Client: The target is the ATP-dependent Clp protease adaptor ClpS from Bacteroidota: MNTTEPYKAESEEADLLVADGNRYQLVVWNDEVNTFQWVIETLIEVCGHTPEQAEQSAMIIHTKGKYAVKEGAYNVLKSMRDTIVERGINATIEELSEK

The starting antibody Fv is: VH: EVQLVQSGAEVKKPGSSVKVSCKASGGTFRDLAISWVRQAPGQGLEWMGVIYPGYGLTNYAQKFQGRVTITADESTSTAYMELSSLRSEDTAVYYCAREVTSVNPDDSWGQGTLVTVSS VL: NFMLTQPHSVSESPGKTVTISCTRSSGSIREMFVQWYQQRPGSAPTTVIYEDNYRISGVPDRFSGSIDSSSNSASLTISGLKTEDEADYYCQSWDTSVLDLVFGGGTKLTVL

Predicted complex (target, then binder):
Amino acid sequence: MNTTEPYKAESEEADLLVADGNRYQLVVWNDEVNTFQWVIETLIEVCGHTPEQAEQSAMIIHTKGKYAVKEGAYNVLKSMRDTIVERGINATIEELSEK
Amino acid sequence: EVQLVQSGAEVKKPGSSVKVSCKASGGTFRDLAISWVRQAPGQGLEWMGVIYPGYGLTNYAQKFQGRVTITADESTSTAYMELSSLRSEDTAVYYCAREVTSVNPDDSWGQGTLVTVSS
Amino acid sequence: NFMLTQPHSVSESPGKTVTISCTRSSGSIREMFVQWYQQRPGSAPTTVIYEDNYRISGVPDRFSGSIDSSSNSASLTISGLKTEDEADYYCQSWDTSVLDLVFGGGTKLTVL
């Protein structure tokens, strides 16, 4: 399921780098194509999840439709997001709410 | 089409336990996610926990951790919720419900089971 | 841990439009999807909206869900109100910090 547009990273990159820190989150979205195991493996290999953490995250993605699997600086998350998308999994970077 | 049918009403004494059943028909039981939700008289909905039979996974609401046990029997396509150390404030209607997701966007709720806790 | 706050009651005449709010107390309303449930008197609840704004099959298109990030809230909007819409309505979202589902307190909708 492809429900959101990607962030427009080019126009925001300079401002985001200046405001760096844990201001962003990497969100993985459920779809009908990727298997539970493929998502788990991706979270371990790309996001550094433990097997237990990846299984829990994959379950939330599968059962609830999305999950923020990592928080951090934009440029770090961009590398992860791009790798996840190359594997065929829908992922976005979203600005962390300050509320 | 998935249908959920629950066990009948129960009257219990404080300090005892109750076990409510939820039998699923239709669909594939292993693929379901079965939540338990209760509603005290005149009150709102309160989530108790969920079981994912295909993954062997359960999650319990913090409020009920230590008092609730949710299980499933695949051979009978039945989920169970057991609540121990009952108090009068546990008097409520207990529902089982299939969780709705984008992959399985079909809704199913059991008819509810009234549990009355009184002396 | 967050709460979802709904008005206790709302009322409106048949044919009109009502909006029921659901405000999240801490953290972003966009963190996880919001779902909406309808419960008619004496009946089990049913799901009407899942994943913020999708209707369950059979729910009329006059029911719609929306998210407003600036007020940190979700809304259920019912247009063309009918007397059969009289029910309690609950919002719900997942709290990932403690792995709980959180229900709003519920809103009693009266259709005069």
């Amino acid at each position: 399921m492809n429900t959101t547009e990607p962030y427009k990273a080019e126009s925001e990159e300079a401002d985001l780098l200046v405001a760096d820190g844990n201001r962003y989150q990497l969100v993985v979205w459920n779809d009908e194509v990727n298997t539970f195991q493929w998502v788990i493996e991706t979270l371990i290999e790309v996001c550094g999840h433990t097997p237990e953490q990846a299984e829990q995250s994959a379950m939330i993605i599968h059962t609830k439709g999305k999950y923020a699997v990592k928080e951090g600086a934009y440029n770090v998350l961009k590398s992860m997001r791009d790798t996840i998308v190359e594997r065929g999994i829908n992922a976005t970077i979203e600005e962390l709410s300050e509320k | 089409e998935v249908q959920l049918v629950q066990s009948g009403a129960e009257v219990k004494k404080p300090g005892s336990s109750v076990k409510v059943s939820c039998k699923a028909s239709g669909g594939t039981f292993r693929d379901l996610a079965i939540s338990w939700v209760r509603q005290a008289p005149g009150q709102g909905l309160e989530w108790m926990g969920v079981i994912y039979p295909g993954y062997g996974l359960t999650n319990y609401a913090q409020k009920f951790q230590g008092r609730v046990t949710i299980t499933a029997d695949e051979s009978t396509s039945t989920a169970y919720m057991e609540l121990s150390s009952l108090r009068s404030e546990d008097t409520a209607v207990y529902y089982c419900a299939r969780e709705v997701t984008s992959v399985n966007p079909d809704d199913s709720w059991g008819q509810g089971t009234l549990v009355t806790v009184s002396s | 841990n967050f709460m979802l706050t709904q008005p206790h009651s709302v009322s409106e005449s048949p044919g009109k439009t009502v909006t029921i709010s659901c405000t999240r107390s801490s953290g972003s309303i966009r963190e996880m999807f919001v779902q909406w449930y309808q419960q008619r008197p004496g009946s089990a609840p049913t799901t009407v909206i899942y994943e913020d704004n999708y209707r369950i099959s059979g729910v009329p298109d006059r029911f719609s869900g929306s998210i407003d990030s600036s007020s940190n809230s979700a809304s259920l909007t019912i247009s063309g109100l009918k007397t059969e819409d009289e029910a309690d309505y609950y919002c719900q979202s997942w709290d990932t910090s403690v792995l709980d589902l959180v229900f709003g307190g519920g809103t009693k909708l009266t259709v005069l």

Consultant: Every structure and outcome here is a computer prediction, with nothing measured in an assay.

Client: The first round is H:Y52L in CDR-H2, numbering each chain sequentially, with H: and L: marking the antibody's heavy and light chains and target residues left unprefixed. Is binding tightened or loosened?

Consultant: The starting design can't be placed reliably on the target, so the contacts of H:Tyr52 are unknown. Predicted binding is tightened, and by a lot. H:Leu52 nestles against Phe36, Met59, His62 and Thr63, all in target helices. A compact, branched hydrocarbon probably suits this largely nonpolar patch, where tyrosine's longer ring and hydroxyl may not fit. This becomes the running best.

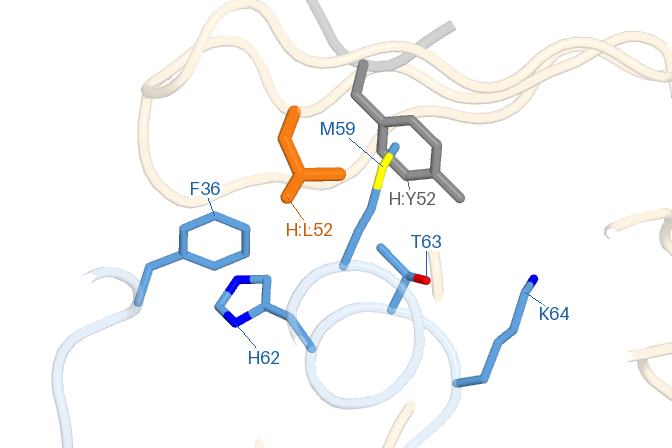
H:Y52L, with the old side chain in gray, the new one in orange, and target residues Phe36, Met59, His62, Thr63 and Lys64 in blue. Each close-up shows one of several predicted models, with close polar atoms joined by dashes; some don't hold up in repeat predictions, and the text doesn't count them.

Client: In CDR-L1, L:Met32 lies against the target's Lys64 and Lys66. Does L:M32W damage binding?

Consultant: It does; predicted binding suffers badly. The antibody no longer has a dependable position on the target, so there are no new contacts to read. My inference is that slim, flexible methionine fits along the hydrocarbon stems of the lysines, while a rigid indole is too bulky. L:Met32 stays.

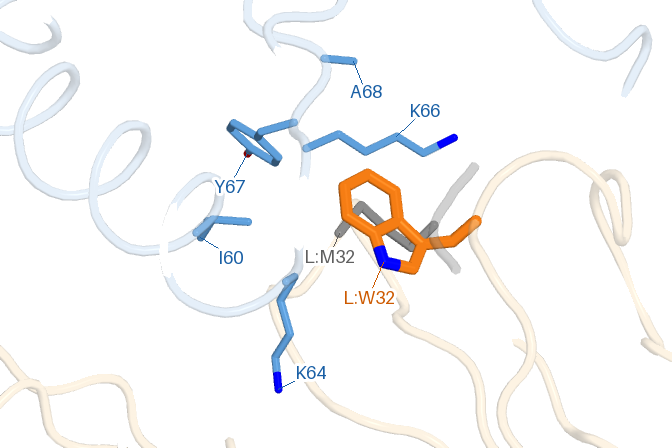
L:M32W, with target residues Ile60, Lys64, Lys66, Tyr67 and Ala68.

Client: H:Glu99 in CDR-H3 forms a salt bridge with the target's Lys64. Does H:E99L leave binding unchanged?

Consultant: No, predicted binding goes down sharply, and no trustworthy arrangement of the complex emerges. Leucine cannot pair with a positive charge, so the edit probably leaves Lys64 facing a greasy group where it had a carboxylate. That would make the lysine costly to bury. We keep the glutamate.

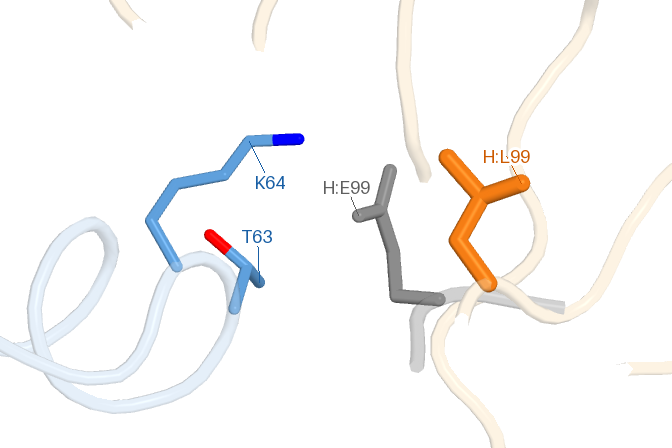
H:E99L laid onto the earlier design's pose, with target residues Thr63 and Lys64.

Client: L:Phe33 in CDR-L1 rests on the target's Trp29, Gly65 and Lys66. Does L:F33M compromise binding relative to the running best?

Consultant: Yes, it compromises predicted binding. L:Met33 reaches the same residues, so the contacts alone don't explain the loss. A flat, rigid ring may cover the tryptophan and the backbone around the glycine better than a flexible chain does. The phenylalanine remains.

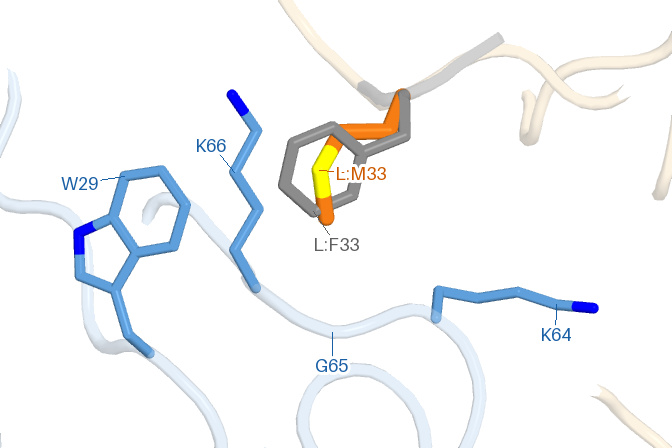
L:F33M, with target residues Trp29, Lys64, Gly65 and Lys66.

Client: L:Leu101 in CDR-L3 only grazes the target's Lys64. Choose one label for L:L101D: beneficial, detrimental, or neutral.

Consultant: Beneficial, in the prediction. L:Asp101 forms a salt bridge with Lys64, which now has acidic partners from both antibody chains, the other being H:Glu99. The gain probably comes from replacing a little-used hydrophobic group with a complementary charge. The edit joins H:Y52L in the running best.

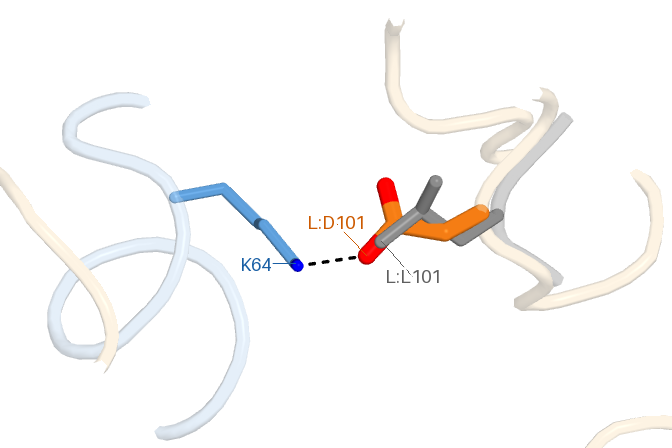
L:L101D, with target residue Lys64.

Client: In the same loop, L:Leu99 leans on the target's Gln56. With L:L99Y, is binding tightened or loosened?

Consultant: Seemingly neither, as modelled. L:Tyr99 keeps the Gln56 contact, reaches Ile60 and makes a hydrogen bond to Tyr67. These additions bring no clear gain, perhaps because the new bond only replaces bonds to water. The running best keeps leucine.

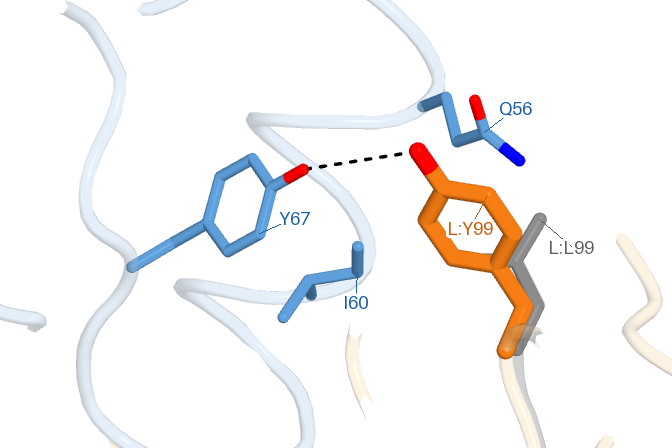
L:L99Y, with target residues Gln56, Ile60 and Tyr67.

Client: Back to L:Met32, which sits against the target's Lys64 and Lys66. Assess whether L:M32D damages binding.

Consultant: It does; computed binding suffers heavily. L:Asp32 loses Lys64 and merely brushes Lys66, forming no salt bridge with either. Taken with the tryptophan result, this suggests the position needs a slender nonpolar chain long enough to lie along the lysines. Nearby positive charge alone doesn't make a good site for an acid. Methionine is retained.

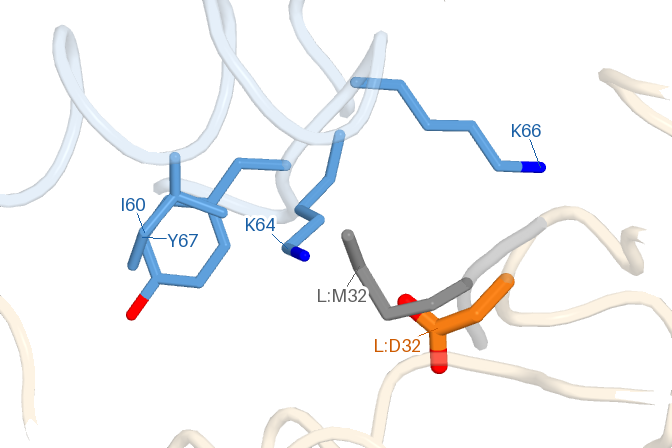
L:M32D, with target residues Ile60, Lys64, Lys66 and Tyr67.

Client: H:Leu57 in CDR-H2 touches Phe36, Glu55 and Met59 on the target's helices. Does H:L57Y leave binding unchanged?

Consultant: Yes, predicted binding is about unchanged. H:Tyr57 still meets Phe36 and Glu55 and adds a hydrogen bond to Glu55, but gives up Met59. A polar gain plausibly offsets a hydrophobic loss. The edit isn't carried forward.

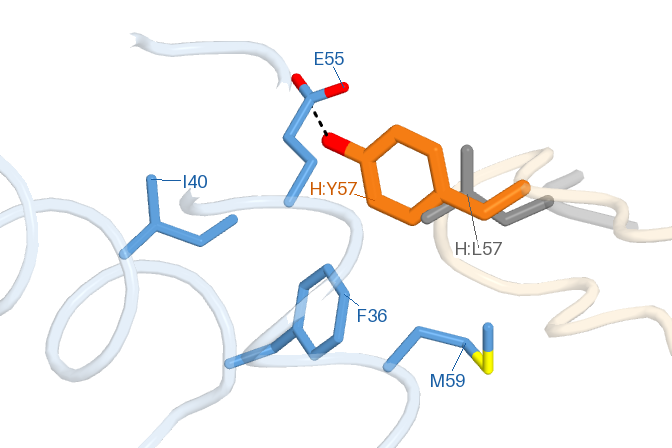
H:L57Y, with target residues Phe36, Ile40, Glu55 and Met59.

Client: This round tries L:L99K, replacing the leucine that contacts the target's Gln56. Does it compromise binding relative to the running best?

Consultant: No, it roughly matches it in the prediction. L:Lys99 makes only glancing contact with Gln56. Since tyrosine adds contacts and lysine weakens one with little effect either way, this side chain appears to contribute little. Leucine stays.

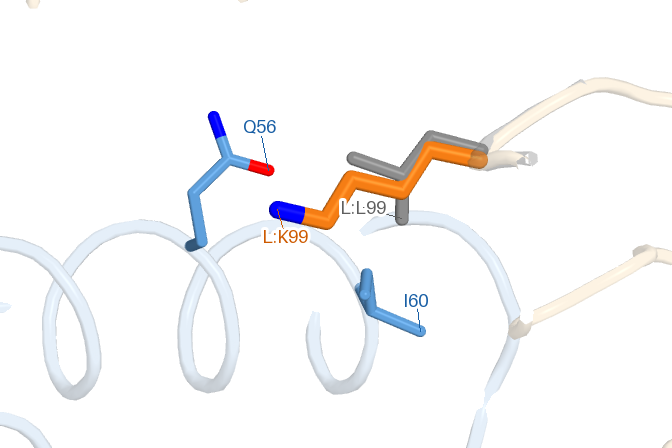
L:L99K, with target residues Gln56 and Ile60.

Client: Next is L:F33W, at the ring that covers the target's Trp29, Gly65 and Lys66. Beneficial, detrimental, or neutral?

Consultant: Detrimental, with a large drop in expected binding. L:Trp33 holds on to Trp29 and Lys66, both in strands, but loses Gly65 in the adjoining loop. The larger ring probably can't settle as closely. With methionine also falling short, the site seems to want phenylalanine's particular size and shape, so we keep it.

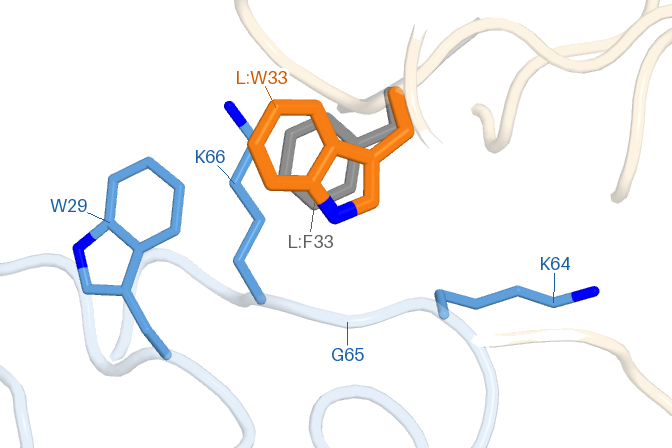
L:F33W, with target residues Trp29, Lys64, Gly65 and Lys66.

Client: H:Ala33 in CDR-H1 scarcely reaches the target's Thr63. With H:A33N, is binding tightened or loosened?

Consultant: Neither, by the look of the prediction. H:Asn33 hydrogen-bonds to His62 and sits more firmly against Thr63. Meanwhile, H:Leu52 loses Phe36 and H:Leu57 loses Met59, so the local gain may be paid for in hydrophobic packing nearby. Alanine remains.

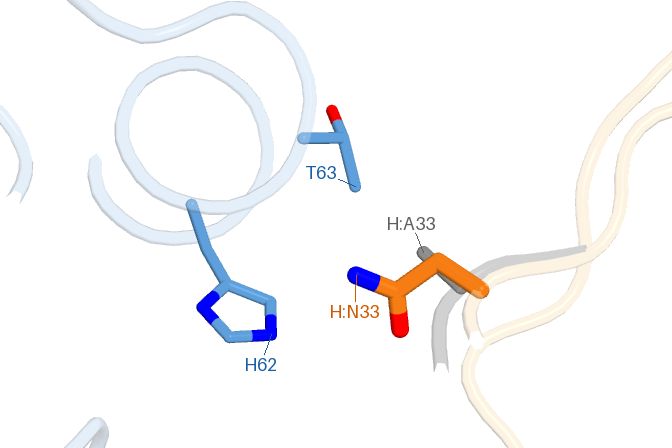
H:A33N, with target residues His62 and Thr63.

Client: L:Trp94 in CDR-L3 presses against the target's Ile60 and Lys64. Does L:W94F damage binding?

Consultant: It doesn't; predicted binding improves. L:Phe94 keeps both partners, and L:Leu99 now reaches Ile60 as well. The smaller ring may let the loop settle closer to the helix while preserving an aromatic surface. This edit enters the running best alongside H:Y52L and L:L101D.

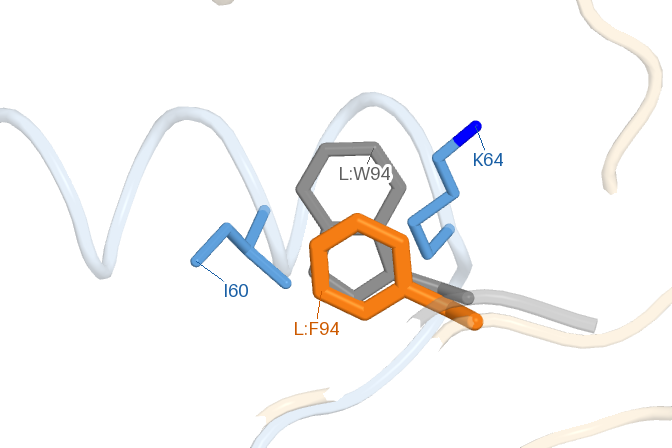
L:W94F, with target residues Ile60 and Lys64.

Client: H:Tyr55 in CDR-H2 lies on the target's Phe36. Does H:Y55R leave binding unchanged?

Consultant: Yes, essentially unchanged as computed. H:Arg55 also lies on Phe36. Arginine's long stem and flat guanidinium group can rest against an aromatic ring, which may let it stand in for tyrosine. The running best keeps H:Tyr55.

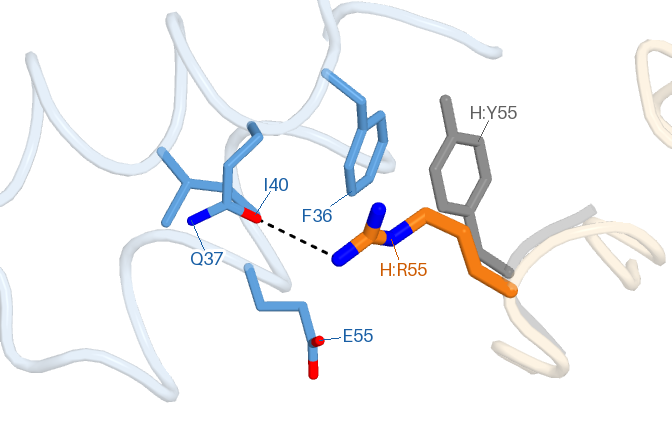
H:Y55R, with target residues Phe36, Gln37, Ile40 and Glu55.

Client: L:Glu51 in CDR-L2 just skims the target's Gly65. Does L:E51D compromise binding?

Consultant: No, predicted binding about matches the running best. The shorter L:Asp51 has no lasting contact with the target, and the backbone hydrogen bond between L:Arg30 and Lys66 also disappears. Neither interaction seems essential. The edit is set aside.

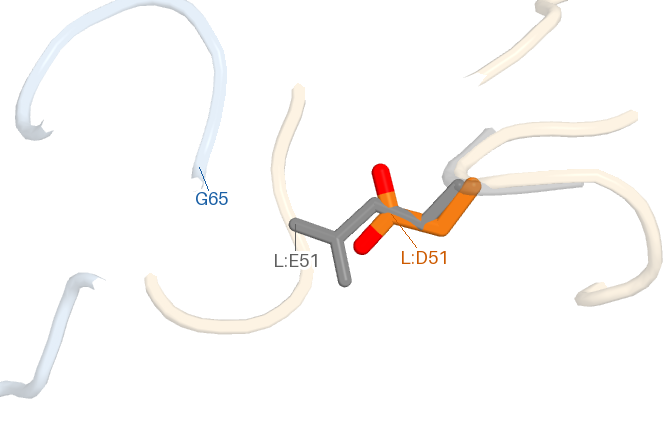
L:E51D, with target residue Gly65.

Client: L:Gly27 in CDR-L1 makes no consistent contact with the target. Which label fits L:G27H: beneficial, detrimental, or neutral?

Consultant: Neutral, according to the prediction. L:His27 doesn't engage the target either, so the added ring probably sits outside the interface. Glycine stays.

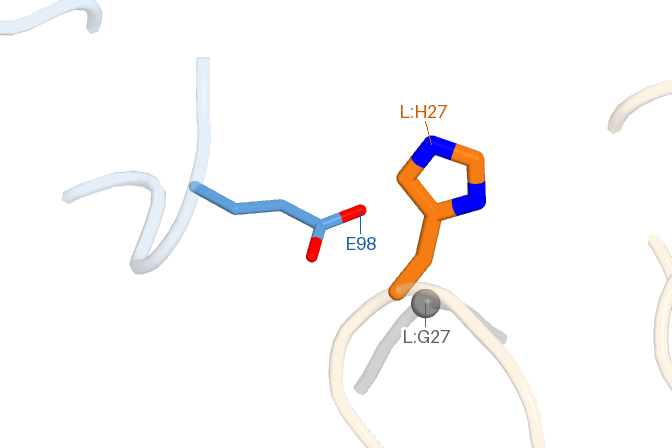
L:G27H, with target residue Glu98.

Client: Which design is best overall?

Consultant: The one combining H:Y52L, L:L101D and L:W94F. It is predicted to bind far better than the start, with a confidently modelled interface. Its sequence is: VH: EVQLVQSGAEVKKPGSSVKVSCKASGGTFRDLAISWVRQAPGQGLEWMGVILPGYGLTNYAQKFQGRVTITADESTSTAYMELSSLRSEDTAVYYCAREVTSVNPDDSWGQGTLVTVSS VL: NFMLTQPHSVSESPGKTVTISCTRSSGSIREMFVQWYQQRPGSAPTTVIYEDNYRISGVPDRFSGSIDSSSNSASLTISGLKTEDEADYYCQSFDTSVLDDVFGGGTKLTVL

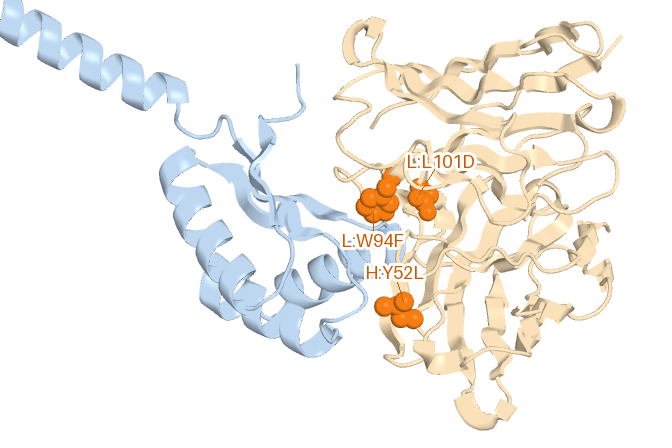
The whole final complex, with the target in pale blue, the antibody in pale orange and the side chains changed by H:Y52L, L:L101D and L:W94F as orange spheres.

Client: So what does this target want from a binder?

Consultant: The predictions favor surrounding the target's Lys64 with complementary chemistry: acids at H:99 and L:101 for its charge, and L:Met32 and L:Phe94 for its hydrocarbon stem, with the latter also covering Ile60. They also favor a compact leucine at H:52 against Phe36, Met59, His62 and Thr63, and phenylalanine at L:33 over Trp29, Gly65 and Lys66.

Further modelled contacts come from H:Asn59 on Met59, L:Thr96 on Tyr67 and H:Val103 on the target loop from Asn30 to Glu32, though no edit tests their importance. Positions H:33, H:55, H:57, L:27, L:51 and L:99 tolerate the replacements tried, and added hydrogen bonds at H:33, H:57 and L:99 bring no clear predicted gain.

The predictions argue against oversized rings, namely tyrosine at H:52 and tryptophan at L:32, L:33 or L:94. They also disfavor swapping the L:33 ring for methionine, making H:99 hydrophobic, or putting aspartate at L:32. They favor acids where these can reach the charged tip of Lys64, and closely fitted nonpolar side chains around it.